Researcher: The target is a YjgF family protein from Bacillota, annotated as a translation initiation inhibitor. Its sequence is: MNIFLKIGDSVPRDDCISEIVQLGDFVYLSGQTGRGTTFHEQCVTACYRVIDVLKDLDLRIDHIVKFTVYLTDISLKDQFISVFKNFVEAPYPAMTIVEVSALENDAMIEIEGIGVNTLRHEKSMQSSNCSDCDDQPTH

The binder is a nanobody, and its starting sequence is: EVQLVESGGGLVQPGRSLTLSCAASGSTYSHMSMGWYRQAPGKQRELVAAILYYGTKYADSVKGRFTISRDNAKNSIYLQMNSLRPEDTALYYCARFLDLESEDVYWGQGTQVTVSS

Computed backbone of the complex, before any changes:
Amino acid sequence: MNIFLKIGDSVPRDDCISEIVQLGDFVYLSGQTGRGTTFHEQCVTACYRVIDVLKDLDLRIDHIVKFTVYLTDISLKDQFISVFKNFVEAPYPAMTIVEVSALENDAMIEIEGIGVNTLRHEKSMQSSNCSDCDDQPTH
Amino acid sequence: EVQLVESGGGLVQPGRSLTLSCAASGSTYSHMSMGWYRQAPGKQRELVAAILYYGTKYADSVKGRFTISRDNAKNSIYLQMNSLRPEDTALYYCARFLDLESEDVYWGQGTQVTVSS
Repeated sequence: MNIFLKIGDSVPRDDCISEIVQLGDFVYLSGQTGRGTTFHEQCVTACYRVIDVLKDLDLRIDHIVKFTVYLTDISLKDQFISVFKNFVEAPYPAMTIVEVSALENDAMIEIEGIGVNTLRHEKSMQSSNCSDCDDQPTH
Repeated sequence: EVQLVESGGGLVQPGRSLTLSCAASGSTYSHMSMGWYRQAPGKQRELVAAILYYGTKYADSVKGRFTISRDNAKNSIYLQMNSLRPEDTALYYCARFLDLESEDVYWGQGTQVTVSS
């Protein structure tokens, strides 16, 4: 058992799989399947699920550096992108989109990701701005 | 279970303002779309305003008078209703949904807004 592995509080879909794990600064997001009767609904719910699972470690979607997206029908790629663009801003993450023959629970889309937890650096940069005030010469 | 608790309705004179509030609990998606619908007697329920994953939408009849807002920390949405008119009289429902065309909508119980002299 790796005692250095940080995991989120999200209820795992299986007893042996975490939804998100962190080791050191590296973050690994388990695949998040879409929910709903239409491809559009599944795209939106997959993105919502990614965001909610990331919150277990206080992470934002912009902490994911690389996405891998699995579709059961690659012709729907542009429809997925039209949804996904509403959840991200530049600079954009790396992404691979591929077609697969099937996904779990008859899903049409599944999204996984690899990220880096930069919160410590972000807080240090905020403190450095305040530390610049403290480092100013005084008489 | 998703629960939606509306508040802020009441009886007001034309030209006055009201603020409706809706607090959500039990949701599985923290960024899920939310909005306000209204139903006047003898009419169908209609969209008033929504905060969606892609932007904000208003019914034409309320643009410029009503403002929807969201406080993610409180899991709440608000509807600021200014320059109220008698035709704004309705039962106002908070709703939580995936998108405007989705059939899976969670509804509140509604809060009555009555605009009359």

Where on the target does it sit?

Modeller: On a largely helical surface that includes target residues from H40 to K55 and from K85 to E89. All structures and outcomes here come from computation, not experiment. Numbering runs sequentially along each chain and follows no antibody scheme.

Researcher: The start is our first reference, meaning the best design so far. The first mutant has Y53R and Y54H in CDR2. Binder Y53 hydrogen-bonds to target H40 and lies against V44, Y48, N86 and F87, while Y54 only grazes N86. Is the mutant predicted to bind better, worse or the same?

Modeller: Worse, so the reference stays. The mutant cannot be placed reliably on the target. Arginine may suit that largely nonpolar patch poorly, but either edit could be responsible.

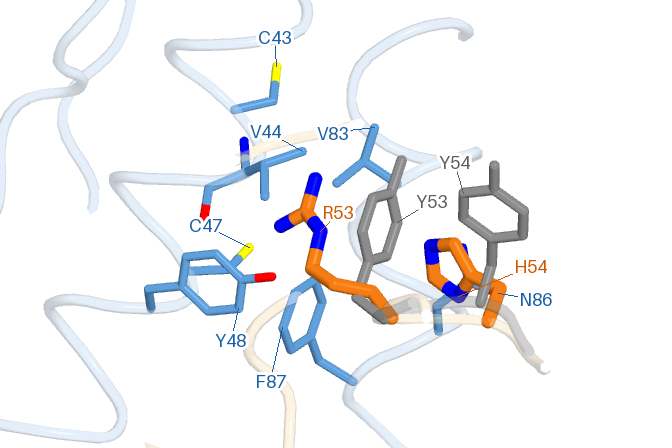
Y53R and Y54H laid onto the reference pose near target V44, Y48, N86 and F87, with old side chains gray, new ones orange and target residues blue. These views use one predicted model apiece and draw its polar contacts as dashes; the text counts only contacts that most of the models share.

Researcher: In CDR1, H31 rests against target Y48 and I51, with a backbone hydrogen bond to Y48. In CDR3, S102 brushes target E41. What is the expected outcome of H31E with S102N?

Modeller: Probably improved binding, and this becomes the reference. E31 lies against target I51 and K55 and forms a salt bridge with the lysine, while N102 hydrogen-bonds to target E41. Pairing opposite charges is a plausible reason, though this mutant does not separate the edits.

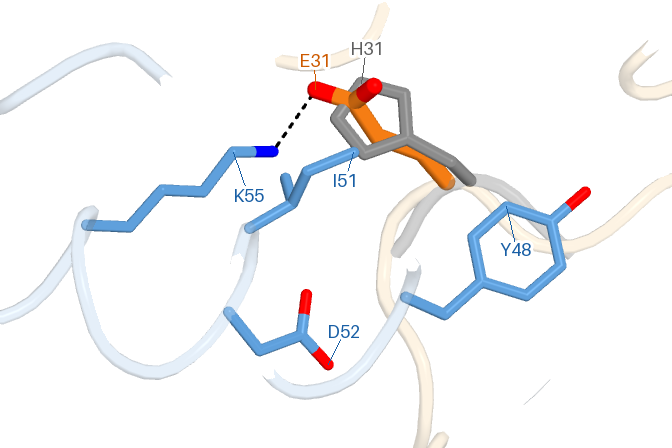
H31E beside target Y48, I51, D52 and K55.

Researcher: Suppose Y54L and Y106G are introduced. Y54 hardly reaches target N86, and Y106 in CDR3 has no lasting target contact. What happens to predicted binding?

Modeller: It likely improves, and both edits are carried forward. L54 settles against target N86, F87, V88 and E89, while G106 makes no steady contact. Binder Y53 trades target H40 and V44 for I51 and I61, and E31 loses its packing against I51. Leucine may fit this stretch better than a bulky ring, although an indirect contribution from Y106G is possible.

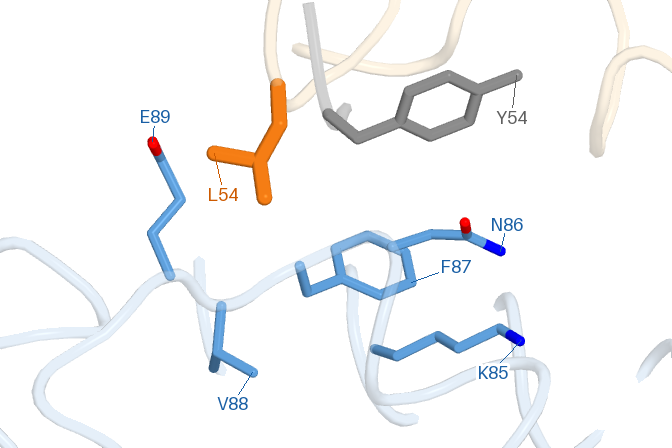
Y54L near target K85 through E89, with the old binder laid onto the new pose.

Researcher: M32 in CDR1 leans on target Y48. Is M32W predicted to be better than the reference, worse or the same?

Modeller: Worse, so methionine stays. W32 touches target T45 as well as Y48, and binder N102 gains a hydrogen bond to target H40. Those added contacts do not explain the decline.

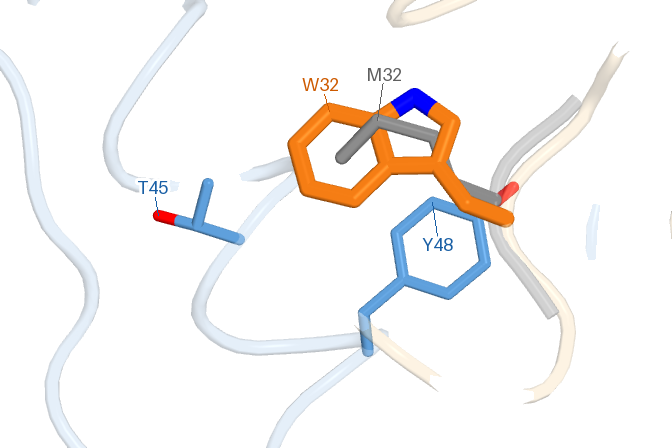
M32W beside target T45 and Y48.

Researcher: Y53 now sits against target I51, I61 and F87. What outcome is expected for Y53W?

Modeller: Greatly diminished binding is predicted, and the edit is dropped. No dependable pose emerges from which to read contacts. Tryptophan suits nonpolar neighbours chemically, so its larger ring system may simply not fit.

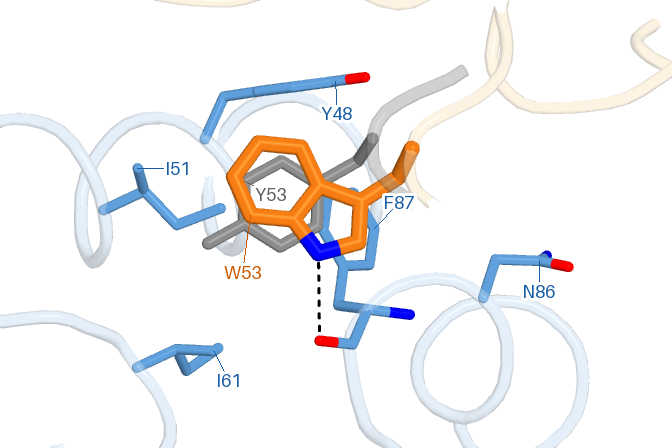
Y53W with target Y48, I51, I61, N86 and F87.

Researcher: Suppose M32, still against target Y48, takes the edit M32F. What happens?

Modeller: Predicted binding weakens, and the reference is unchanged. F32 keeps the Y48 contact and binder Y29 gains one with target D52, so the contacts again offer no explanation. Perhaps a rigid ring is harder for CDR1 to accommodate than flexible methionine.

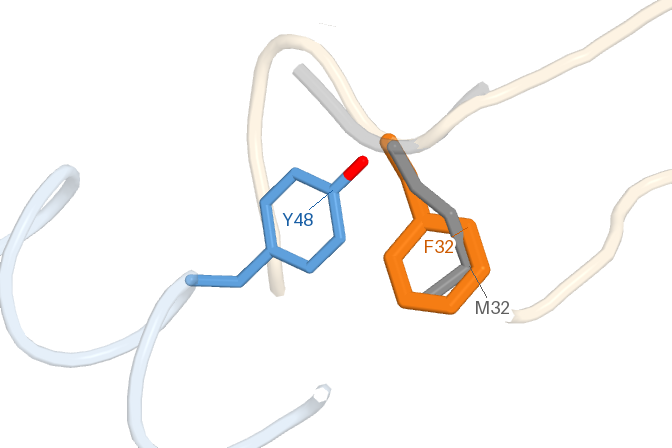
M32F beside target Y48.

Researcher: Next come Y53K and L98G. Y53 contacts target I51, I61 and F87, and L98 in CDR3 contacts target E41 and V44. Is the prediction better, worse or the same?

Modeller: Far worse, with no trustworthy placement of the binder, and neither edit is kept. Lysine brings charge to a hydrophobic patch, while glycine removes a packing side chain and may loosen the loop. Either or both could account for the loss.

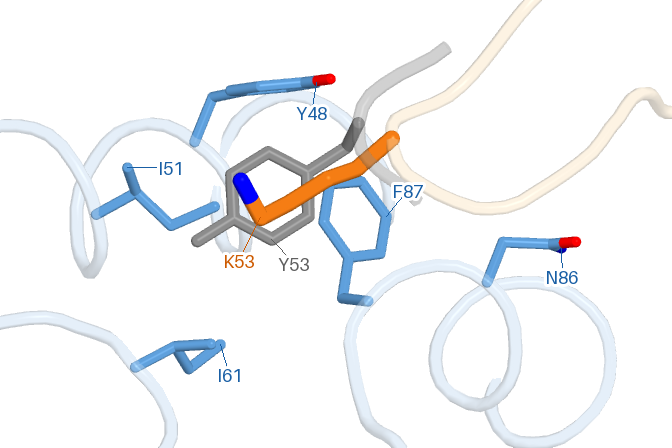
Y53K with target Y48, I51, I61, N86 and F87.

Researcher: S30 in CDR1 hydrogen-bonds to target D52 and K55. What is the expected outcome of S30D?

Modeller: Probably diminished binding, so serine stays. D30 loses those bonds and only skims target Y48 and K55. Binder D99 also loses its hydrogen bond to target H40. New contacts from binder L98 and N102 to H40, and a backbone hydrogen bond between E31 and Y48, apparently do not compensate. Aspartate could attract K55, but is likely repelled by D52 and cannot donate a hydrogen bond as serine's hydroxyl does.

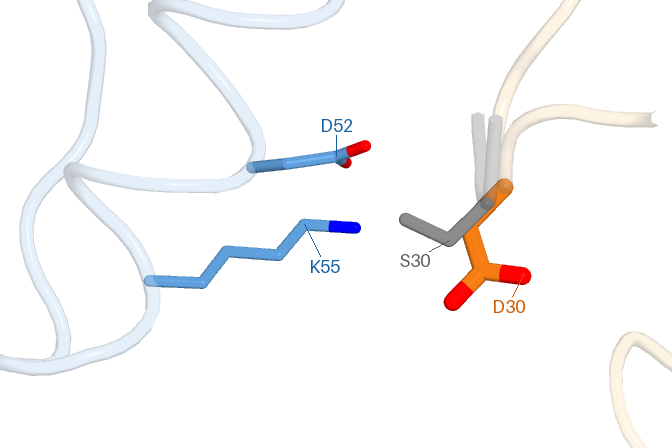
S30D beside target D52 and K55.

Researcher: Suppose N102S restores the starting serine. In the current reference, N102 has no persistent target contact. What does that do to modelled binding?

Modeller: It likely improves, giving a new reference. S102 has no steady contact either, but binder L98 leaves target E41, gains T45 and Y48, and forms a backbone hydrogen bond with Y48. The benefit may come from how CDR3 settles. It also hints that H31E drives the earlier paired gain, though the surrounding sequence differs.

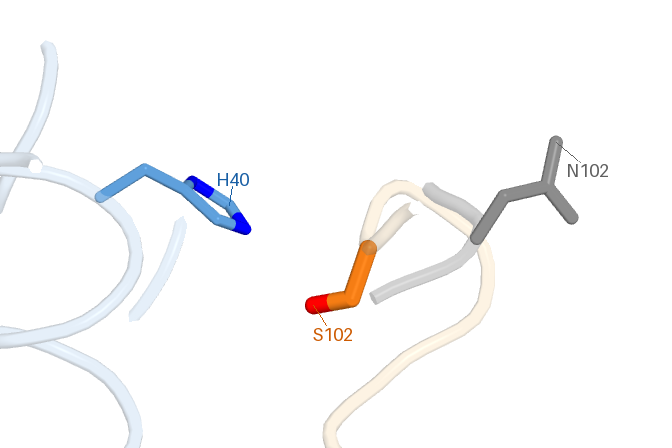
N102S near target H40, with the old binder laid onto the new pose.

Researcher: S33 in CDR1 has both backbone and side-chain hydrogen bonds to target Y48. Is S33E predicted to bind better, worse or the same?

Modeller: Far worse, and it is set aside. E33 keeps only the backbone bond. Binder Y29 loses target R49, and L98 loses T45 and its backbone bond to Y48. A long, charged side chain probably crowds this spot and disturbs the neighbouring loops.

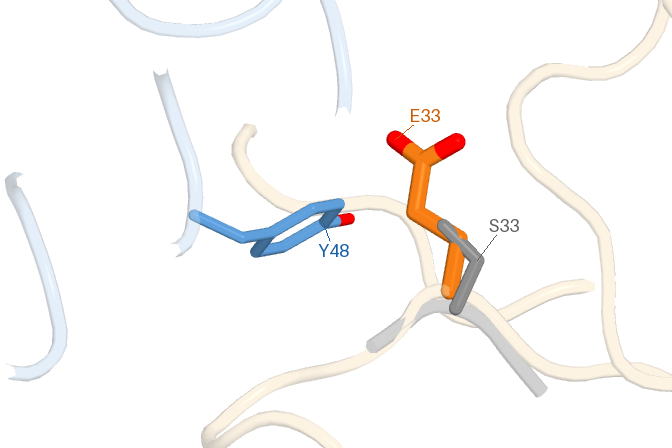
S33E beside target Y48.

Researcher: M32 now only grazes target Y48, and L54 lies along target N86 through E89. What is expected from M32V with L54H?

Modeller: Weaker predicted binding, so the reference holds. V32 rests on Y48. H54 keeps F87 and E89 and hydrogen-bonds to E89, but gives up N86 and V88. Binder L98 regains target E41, while binder D104 comes close to that same negative residue. Lost nonpolar packing and charge repulsion may outweigh the gains, but neither edit can be singled out.

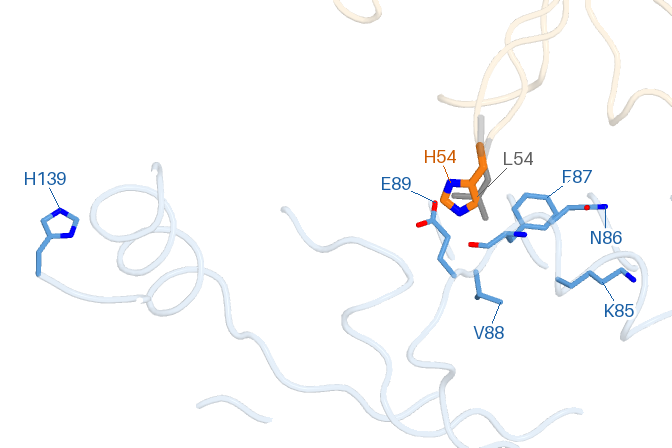
L54H with target K85 through E89 and H139.

Researcher: Suppose CDR3 takes F97V and L98I. F97 lightly touches target Y48, and L98 covers V44, T45 and Y48, with its backbone bond to Y48. What happens to binding?

Modeller: It is predicted to weaken, and both edits are left behind. V97 has no stable contact, and I98 keeps only V44. Binder R96 gains a salt bridge with target E41, but Y29 loses R49 and D99 loses its bond to H40. Both new side chains branch next to the backbone, which may reshape the loop.

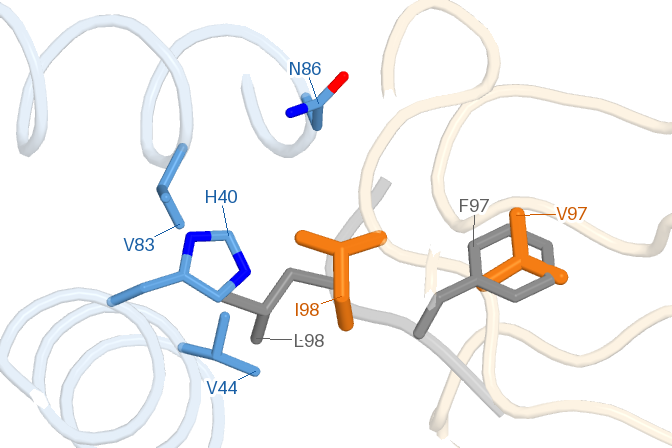
L98I and F97V with target H40, V44, V83 and N86, the old binder laid onto the new pose.

Researcher: Take S33A, where serine again starts with its backbone and side-chain bonds to target Y48. Is the prediction better, worse or the same?

Modeller: Better, and it becomes the reference. A33 keeps the backbone bond, and binder L98 adds contact with target E41. The hydroxyl seems dispensable. Taken with S33E, this suggests that small size matters more here than side-chain hydrogen bonding.

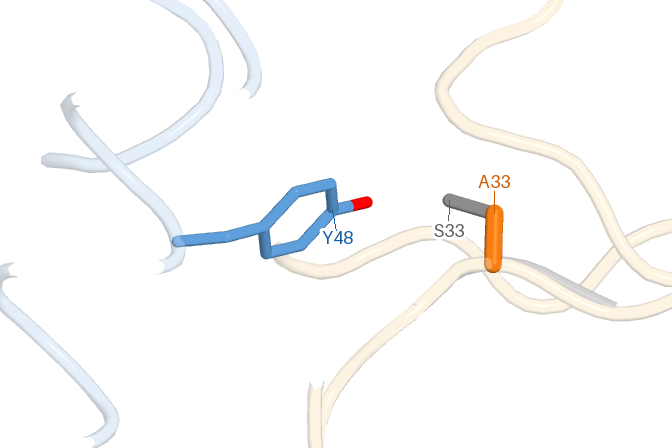
S33A beside target Y48.

Researcher: E31 currently touches target I51 and has its salt bridge with K55, while F97 just brushes target Y48. What is the expected outcome of E31Y with F97N?

Modeller: Much weaker predicted binding, so neither is adopted. The mutant has no reliable bound pose. Tyrosine cannot form the salt bridge, and replacing phenylalanine may remove support for CDR3, but their separate effects are unknown.

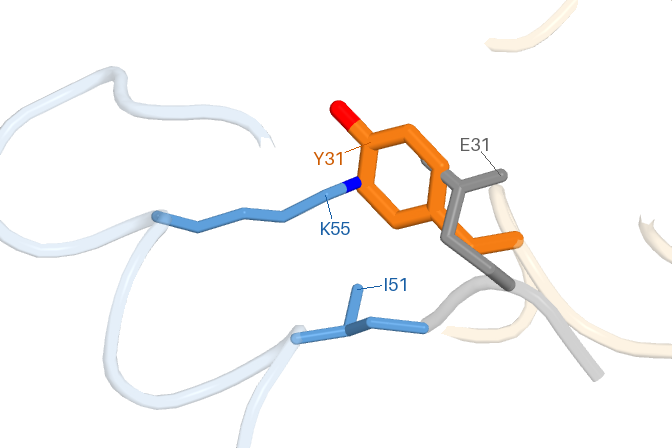
E31Y laid onto the reference pose beside target I51 and K55.

Researcher: Suppose T28N and Y53H go in together. T28 in CDR1 makes glancing contact with target D52, and Y53 meets target I51, I61 and F87. What happens to computed binding?

Modeller: It probably weakens, and the reference stands. N28 still only grazes D52, while H53 keeps I51 and F87 but misses I61. The smaller, more polar ring may fill the patch less well, though T28N could contribute.

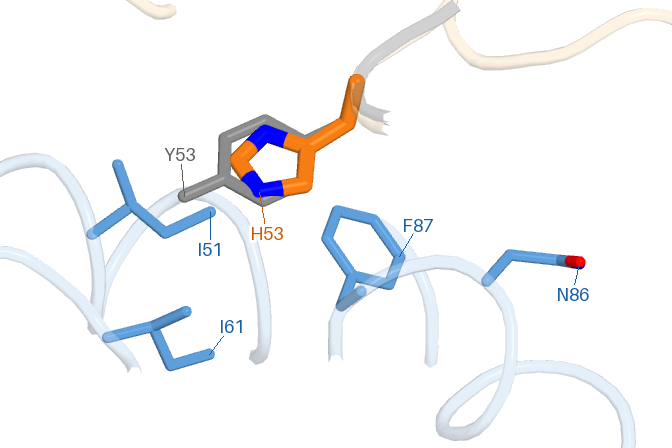
Y53H with target I51, I61, N86 and F87.

Researcher: Which design ranks best overall?

Modeller: The one carrying H31E, S33A, Y54L and Y106G. It is predicted to bind far better than the start, and its interface is modelled with confidence. Its sequence is: EVQLVESGGGLVQPGRSLTLSCAASGSTYSEMAMGWYRQAPGKQRELVAAILYLGTKYADSVKGRFTISRDNAKNSIYLQMNSLRPEDTALYYCARFLDLESEDVGWGQGTQVTVSS

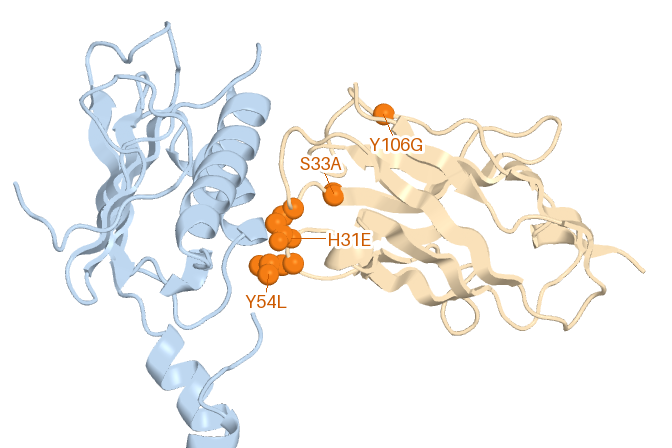
The whole final complex, with the target pale blue, the binder pale orange and side chains that differ from the start as orange spheres.

Researcher: What does this target want from a binder?

Modeller: In CDR1, the predictions favor a small hydrogen-bond donor at 30 for target D52 and K55, an acidic residue at 31 for K55, and alanine at 33 beside Y48. Binder Y29 lies across target T45, Y48 and R49, though no mutant tests it.

In CDR2, they favor tyrosine at 53 against target I51, I61 and F87, and leucine at 54 along N86 through E89. In CDR3, they favor leucine at 98, spanning target E41, V44, T45 and Y48, with binder D99 and E101 meeting target H40. Serine is preferred to asparagine at 102 despite making no steady contact. The preferences at 31, 54 and 98 rest on paired edits and are less certain.

The predictions argue against acidic side chains at 30 or 33, aromatic rings in place of M32, a larger ring or a positive charge at 53, and changes that pull L98 away from target Y48.